User: How does this starting antibody Fv sit on its target, the small, acid-soluble spore protein Tlp from Bacillota?

Starting design: VH: QVQLQQSGPRLVRPSQTLSLTCAISGDSISKSYIWWSWIRQSPSRGLEWLGRTLYSSFIFNDYAVSVKSRITVNPDTSRNQFTLQLNSVTPEDTALYYCARDEYIKSGYIQVYWGQGTLVTVSS VL: QSALTQPASVSGSPGQSITISCTGTSSDGVGSNYLTWYQQHPDKAPKVLLYYVNKRFSGVSSRFSGSKSGNTASLTISGLQAEDQADYHCSSVPFFFESVFGGGTKLTVL

Target: MSSQKYSQPKPDDRSDNVEKLQDMVQNTIENIEESHETLQFASAEEREQIQSKNRRREESIQSMRNEIRDEAAARENGYQ

Here is the predicted structure of the unmutated complex.
Amino acid sequence: MSSQKYSQPKPDDRSDNVEKLQDMVQNTIENIEESHETLQFASAEEREQIQSKNRRREESIQSMRNEIRDEAAARENGYQ
Amino acid sequence: QVQLQQSGPRLVRPSQTLSLTCAISGDSISKSYIWWSWIRQSPSRGLEWLGRTLYSSFIFNDYAVSVKSRITVNPDTSRNQFTLQLNSVTPEDTALYYCARDEYIKSGYIQVYWGQGTLVTVSS
Amino acid sequence: QSALTQPASVSGSPGQSITISCTGTSSDGVGSNYLTWYQQHPDKAPKVLLYYVNKRFSGVSSRFSGSKSGNTASLTISGLQAEDQADYHCSSVPFFFESVFGGGTKLTVL
């Protein structure tokens, strides 16, 4: 690991953590798309369950994207 | 097979809004896991990614920092297309504009399918 | 905004091997393997050659190969042919959901 930019004891997940979060965002978006196929044939009860799960997925996506943006903003400020 | 067809004006005056459209055939803007990008190219700056959009239950957008304050990219599911709006243009925005479909591979975006390009001149 | 650094031009004779470099910082994503090479002939859109540093896109000749050392990626073209005369662009995905490109390299086949 190159440590020339920073010496602070931070979580060591700089680029690796962002990469994992980006993969999780993409995977969660794909799960929402897959559920839309199921919705076409779902009962009213199944539809409600899928929609509730998708709302939670969307909240998770927004949280992960906010974490990625926070990391990006920290790096843009030059870690002063 | 996926094809991207661009349209829009080729001359825009300074301070106005540059607007371009990218029509999609062979694929759907409504797929919630596919991102669509705008990229421009000029002799002085080379290729420059501007932003991408994804249509889902929410619309997700990412914009390049250099244009974030002036750019909007919108999906239009009824016409199977997406648009670029770049506000307050200057002659430095003169470029060949491309739209593209992003392929997401191993945490990366790759522009595999590109439109034909639209040369936009910003001039008085 | 970070830019990836490429030489403005390189040249070679038919049959030779040439290498085009692409240098970024750790924040530009080159060090994290999300590095793509595009070939662009005049008046055409870019075309993917390599992704993930060294994976060839479908239909791309094995004469094109890629490598990385630290924050510098390299595209190598072996057995140079006249049709390889084109512009070459590197691209990466930094932490901002952005795609960034190098300035481009014009390859001339002598």

Advisor: The model cannot place it on Tlp with any certainty. All structures and binding outcomes here are predictions, and experiments might show something different. Binder residues carry H: or L: for the heavy or light chain, and target residues have no prefix. Numbering runs sequentially along each chain.

User: What does H:G108Y do?

Advisor: It is favored by the calculation and becomes the parent, the design that further changes build on. The new CDR-H3 tyrosine makes no lasting contact with Tlp, so direct interactions don't explain the gain. Replacing flexible glycine may restrict the loop's shape.

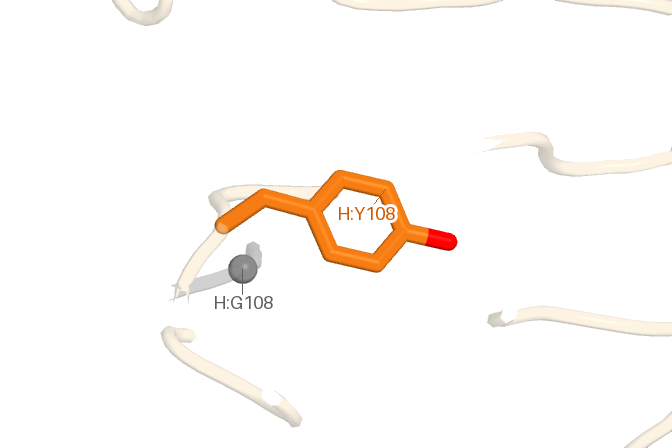
H:G108Y has no target residue near enough to draw; close-ups show the old side chain in gray, the new in orange and target residues in blue. Dashes in these pictures mark polar contacts in a single prediction; some don't hold up in repeat predictions, and the text doesn't count them.

User: What about H:K31T?

Advisor: The candidate is level by the score, so the parent stays. In CDR-H1, H:Lys31 only grazes Glu33, and threonine has no stable partner. There seems to be little to lose here.

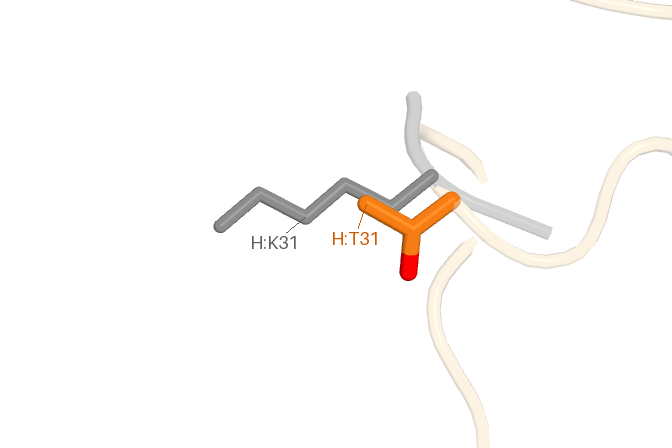
H:K31T, with no target residue near enough to draw.

User: And L:S32L together with L:V93Y?

Advisor: This candidate is more likely to bind, by the model, and both changes carry forward. Neither serine nor leucine engages Tlp from the CDR-L1 position. In CDR-L3, L:Tyr93 brushes Gln22, where valine had no lasting contact. Nearby, L:Phe96 now rests against Ile68 and L:Phe97 against Arg65, while H:Phe60 leaves Arg65. CDR-L3 may be better seated, but neither change can take the credit alone.

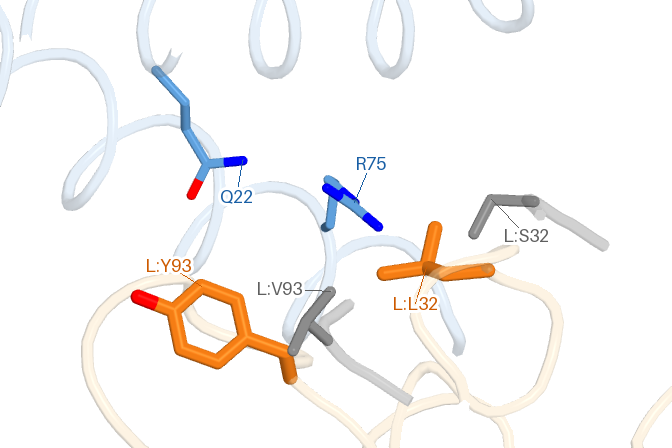
L:V93Y and L:S32L, with target Gln22 and Arg75.

User: How does H:Y33I fare?

Advisor: It is superior by the score and becomes the parent. The CDR-H1 tyrosine lay against Glu33 alone. Isoleucine nestles among Ile29, Ile32, Glu33 and His36, with a backbone hydrogen bond to Glu33. A compact aliphatic side chain plausibly fits this partly hydrophobic helix face better than a long ring. Elsewhere, H:Phe60 gains packing with Gln62 and H:Tyr104 with Gln22, though L:Phe96 loses Ile68.

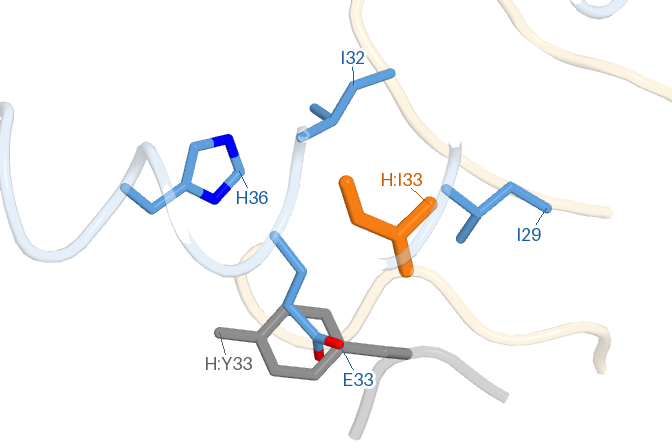
H:Y33I, with target Ile29, Ile32, Glu33 and His36.

User: What happens with L:V30Y?

Advisor: The calculation has no preference, and valine stays. In CDR-L1, L:Val30 skims Glu19 and Arg75, whereas tyrosine lies against Arg75. Aromatic rings often pair well with arginine, but this closer contact brings no predicted benefit.

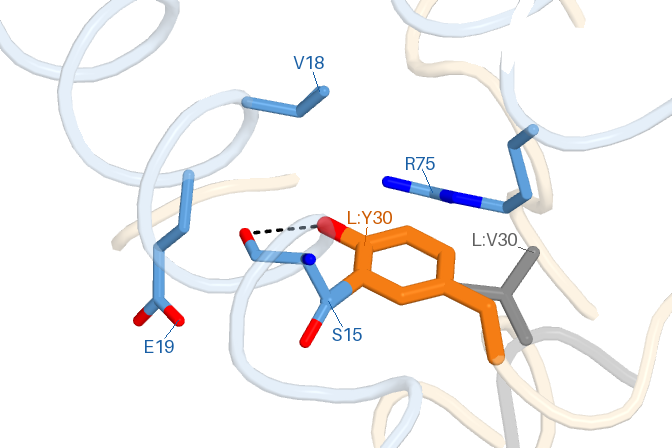
L:V30Y, with target Ser15, Val18, Glu19 and Arg75.

User: And H:I33L?

Advisor: It is about as likely to bind, by the model, so isoleucine remains. Leucine still meets Ile29, Ile32 and Glu33, but lacks the His36 contact and the backbone hydrogen bond. Meanwhile L:Ser26 reaches Tyr79, L:Phe96 regains Ile68, and H:Tyr104 loses its packing against Asp23. The tie suggests that either aliphatic shape can cover the target's isoleucines.

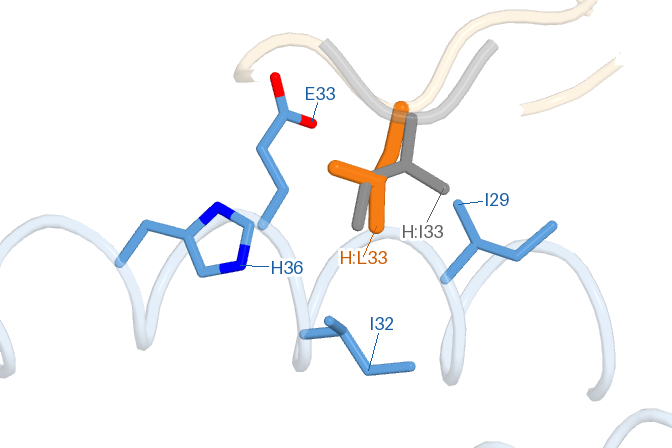
H:I33L, with target Ile29, Ile32, Glu33 and His36.

User: What does H:K31T do in the current parent?

Advisor: Again it is level by the score and is not kept. Lysine's glancing contacts with Glu33 and His36 give way to a backbone hydrogen bond to His36. Packing is lost between H:Tyr104 and Asp23 and between H:Ser107 and Glu19, which may offset the new bond.

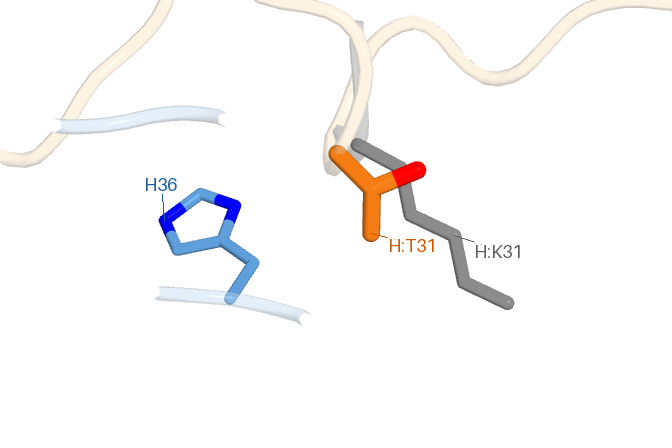
H:K31T, with target His36.

User: How about H:S107D?

Advisor: The calculation disfavors it, so serine stays. In CDR-H3, H:Ser107 sits against Glu19 and has a backbone hydrogen bond to Asp23. With aspartate, the backbone bond goes to Gln22 instead, and a negative charge lies near Asp23. H:Tyr104 also loses its packing with Asp23 and its bond to that residue's backbone. Repulsion from this acidic patch probably unsettles the loop.

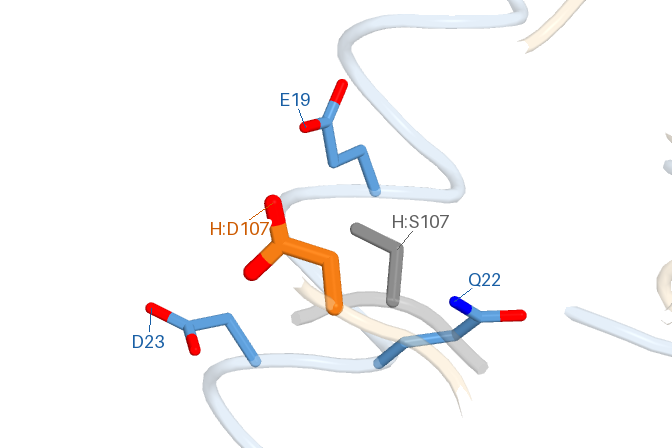
H:S107D, with target Glu19, Gln22 and Asp23.

User: What comes of H:Y109S?

Advisor: The candidate is far less likely to bind, by the model, and is dropped. H:Tyr109 in CDR-H3 hydrogen-bonds to Gln26, while the much shorter serine finds no steady partner. The binder moves: H:Ile33 trades His36 for Glu30, H:Trp35 leaves Arg65, and H:Ser56 loses its bond to Glu58 as it and H:Ser57 meet Glu33. The tyrosine's reach to Gln26 may help position the whole interface.

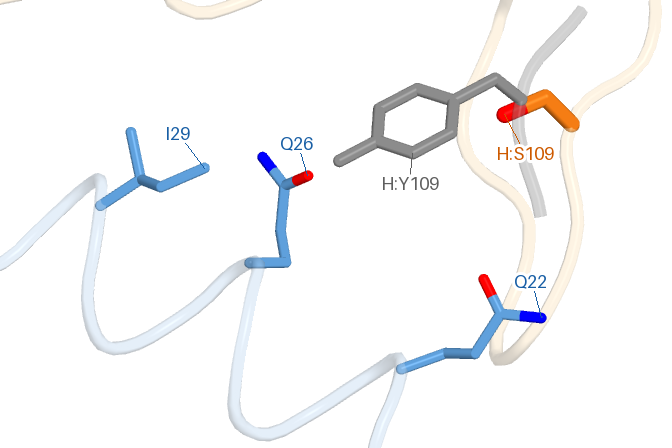
H:Y109S, with target Gln22, Gln26 and Ile29.

User: And L:F95K?

Advisor: It is neither favored nor disfavored by the calculation, and the parent stands. The CDR-L3 phenylalanine leans on Glu76, and lysine forms a salt bridge with it instead. H:Ser57 loses a hydrogen bond to Glu58, and H:Tyr104 its packing with Asp23. Those losses, or the cost of stripping water from the charges, may cancel the attraction.

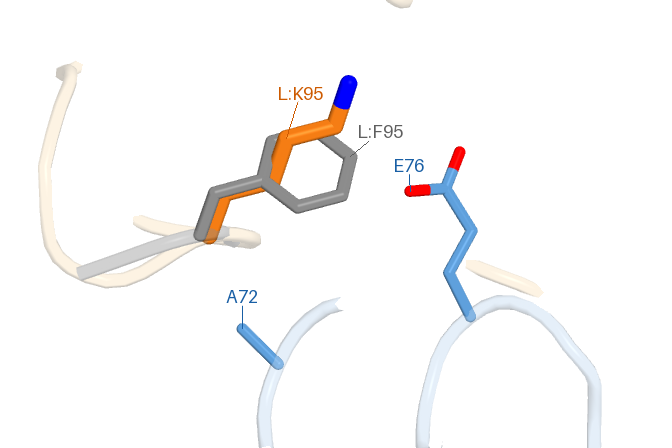
L:F95K, with target Ala72 and Glu76.

User: What is the effect of L:Y93G?

Advisor: It is far inferior by the score, so tyrosine is retained. L:Tyr93 only brushes Gln22, yet with glycine, which holds no contact, the binder repositions. H:Ile33 loses His36 and H:Ser56 its bond to Glu58. L:Phe95 meets Val18, L:Phe96 meets Ala72, and Arg65 gains a backbone bond with H:Asn61 while parting from the like-charged H:Arg52, but these do not compensate. The ring may support the binder's own loops, or glycine may leave CDR-L3 too flexible.

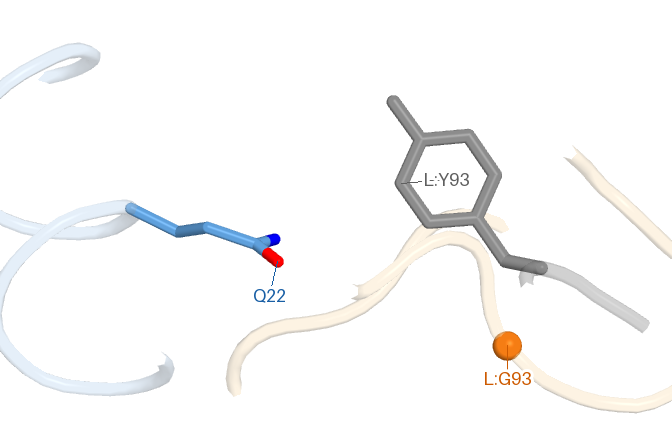
L:Y93G, with target Gln22.

User: How does L:S27T compare?

Advisor: By the model, it is about as likely to bind as the parent, which stays. Neither side chain holds on to Tlp from this CDR-L1 position. L:Phe96 regains Ile68, with no evident benefit.

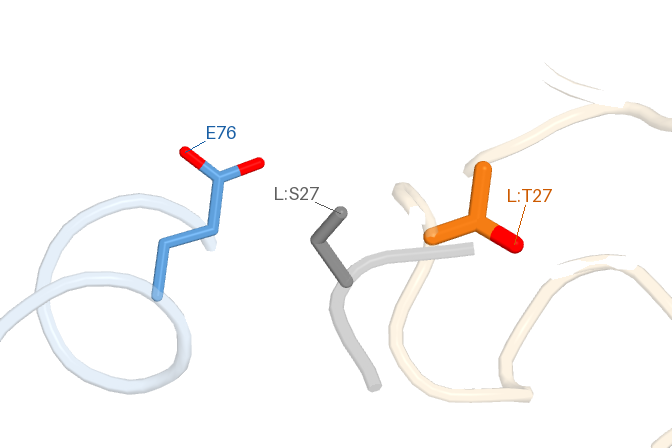
L:S27T, with target Glu76.

User: What about H:S107G?

Advisor: This change is disfavored by the calculation and set aside. Glycine only skims Gln22 and Asp23, giving up serine's packing with Glu19 and the backbone bond to Asp23. Since glycine is uncharged, repulsion cannot explain both results at this position. Both replacements lose serine's fit against the acidic pair, which is the likelier common cause.

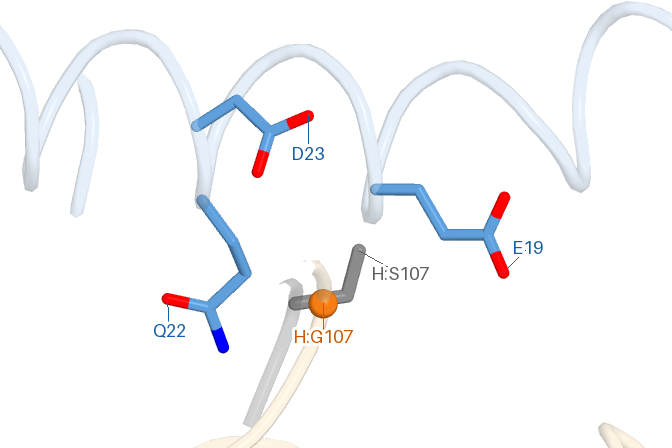
H:S107G, with target Glu19, Gln22 and Asp23.

User: And H:Y109F?

Advisor: The calculation strongly disfavors it, and tyrosine stays. Phenylalanine keeps the ring but lacks the hydroxyl, so the Gln26 hydrogen bond disappears, leaving a faint touch on Gln22. The binder shifts: H:Ile33 leaves Ile29 and His36 for Glu30, H:Trp35 leaves Arg65 and bonds to Gln26, and H:Ser56 bonds to Glu33. Together with the serine result, this suggests that the position needs a hydroxyl held at the end of a ring.

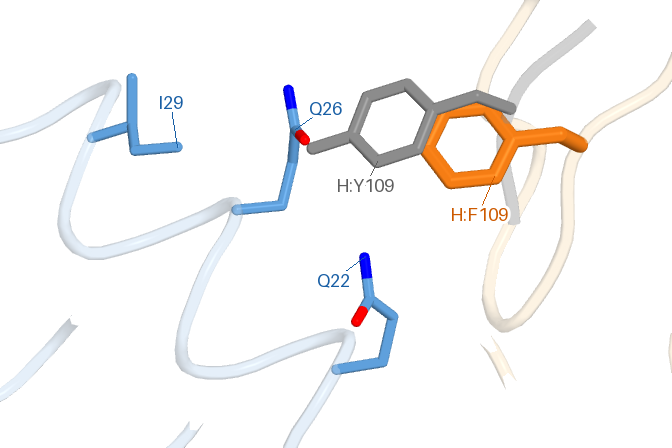
H:Y109F, with target Gln22, Gln26 and Ile29.

User: What does H:S56Y do?

Advisor: It is inferior by the score and is not adopted. In CDR-H2, H:Ser56 hydrogen-bonds to Glu58. Tyrosine replaces that bond with packing against Ile32 and Glu58, while H:Ser57 loses its backbone bond to Glu58 and H:Tyr104 its packing with Asp23. The carboxylate seems better served by a small, close donor than by added bulk.

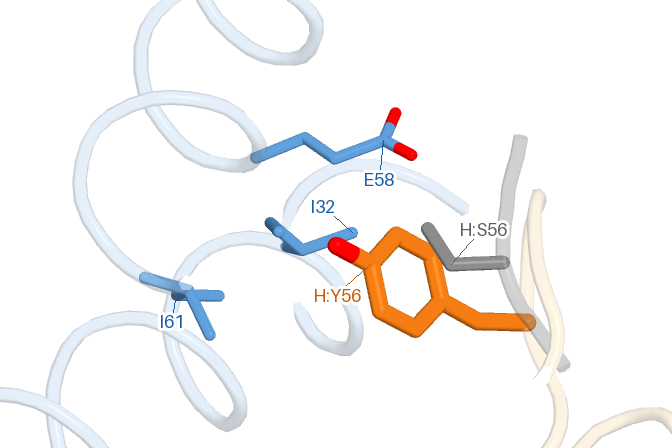
H:S56Y, with target Ile32, Glu58 and Ile61.

User: How does H:W35Y turn out?

Advisor: By the model, it is much less likely to bind, so tryptophan remains. H:Trp35 in CDR-H1 lies against Arg65, whereas tyrosine hydrogen-bonds to it and the binder's placement changes. H:Phe60 loses Gln62, H:Tyr104 its packing with Asp23, and L:Tyr34 its bond to Glu19. New contacts from H:Ser107 to Gln22 and L:Phe95 to Val18 don't make up for this. The broad indole probably gives arginine a platform that the smaller ring cannot match.

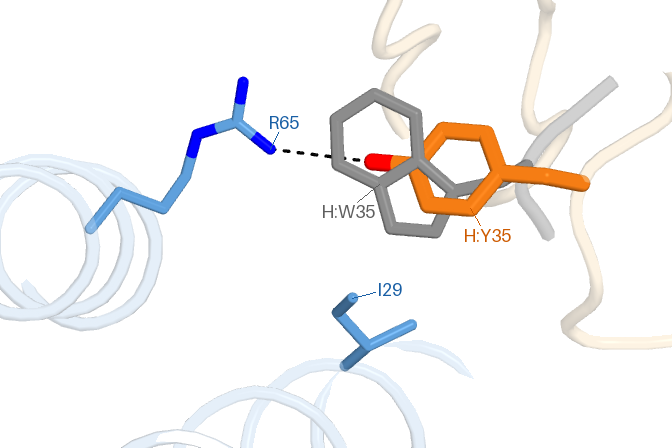
H:W35Y, with target Ile29 and Arg65.

User: What about H:F58V?

Advisor: This candidate is favored by the calculation and becomes the parent. At this CDR-H2 position, both phenylalanine and valine rest against the target's Glu58. Elsewhere, H:Asn61 gains a backbone hydrogen bond to Arg65 and L:Phe96 regains Ile68, while H:Ser57 loses its backbone bond to Glu58 and H:Tyr104 its packing with Asp23. The smaller side chain may let the loop settle better, though its own contact doesn't explain the gain.

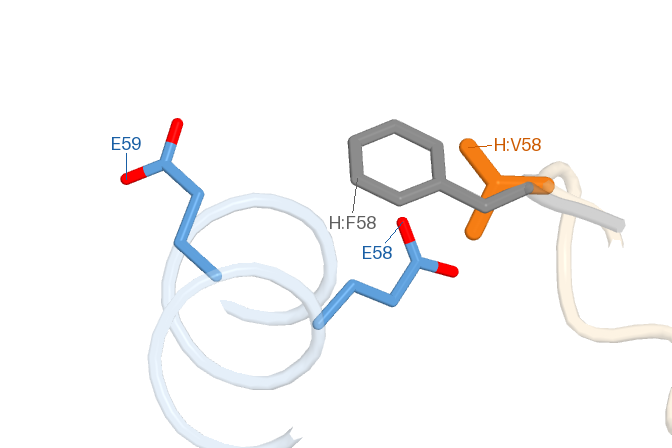
H:F58V, with target Glu58 and Glu59.

User: Which design is best overall?

Advisor: The one combining H:Y33I, H:F58V, H:G108Y, L:S32L and L:V93Y. It is far superior to the start by the score, and its interface is predicted with moderate confidence.

Final design: VH: QVQLQQSGPRLVRPSQTLSLTCAISGDSISKSIIWWSWIRQSPSRGLEWLGRTLYSSVIFNDYAVSVKSRITVNPDTSRNQFTLQLNSVTPEDTALYYCARDEYIKSYYIQVYWGQGTLVTVSS VL: QSALTQPASVSGSPGQSITISCTGTSSDGVGLNYLTWYQQHPDKAPKVLLYYVNKRFSGVSSRFSGSKSGNTASLTISGLQAEDQADYHCSSYPFFFESVFGGGTKLTVL

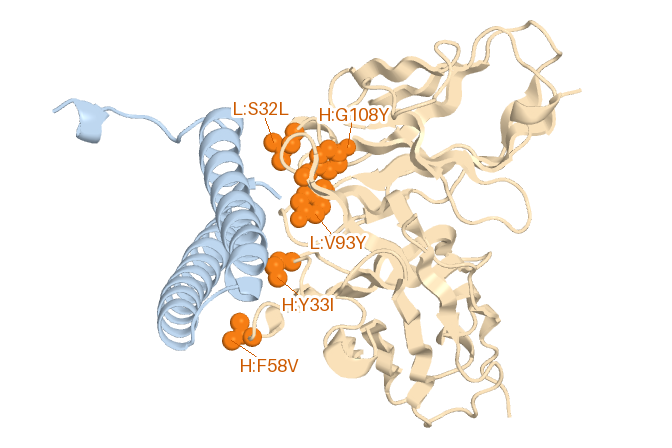
The final complex, with Tlp in pale blue, the binder in pale orange and side chains that differ from the start as orange spheres.

User: What does this target want from a binder?

Advisor: The predictions favor an aliphatic side chain, H:Ile33 or leucine, against the helical patch around Ile29, the broad ring of H:Trp35 against Arg65, and the hydroxyl of H:Tyr109 reaching Gln26. At acidic sites they favor small, neutral hydrogen-bonding residues: H:Ser56 by Glu58, and H:Ser107 by Glu19 and Asp23. They also prefer H:Val58 to phenylalanine, and H:Tyr108 and L:Tyr93 to glycine, perhaps for loop support.

The modelled interface also includes H:Phe60 against Ile61, L:Phe96 and L:Phe97 around Ile68, H:Tyr104 bonding to Asp23, and salt bridges from H:Asp62 to Arg65 and Arg69, though no candidate tests these positions.

The predictions argue against placing negative charge beside Asp23, replacing the key serines, or shrinking H:Trp35 or H:Tyr109. They also caution against stripping a side chain such as L:Tyr93 merely because it makes little contact with the target.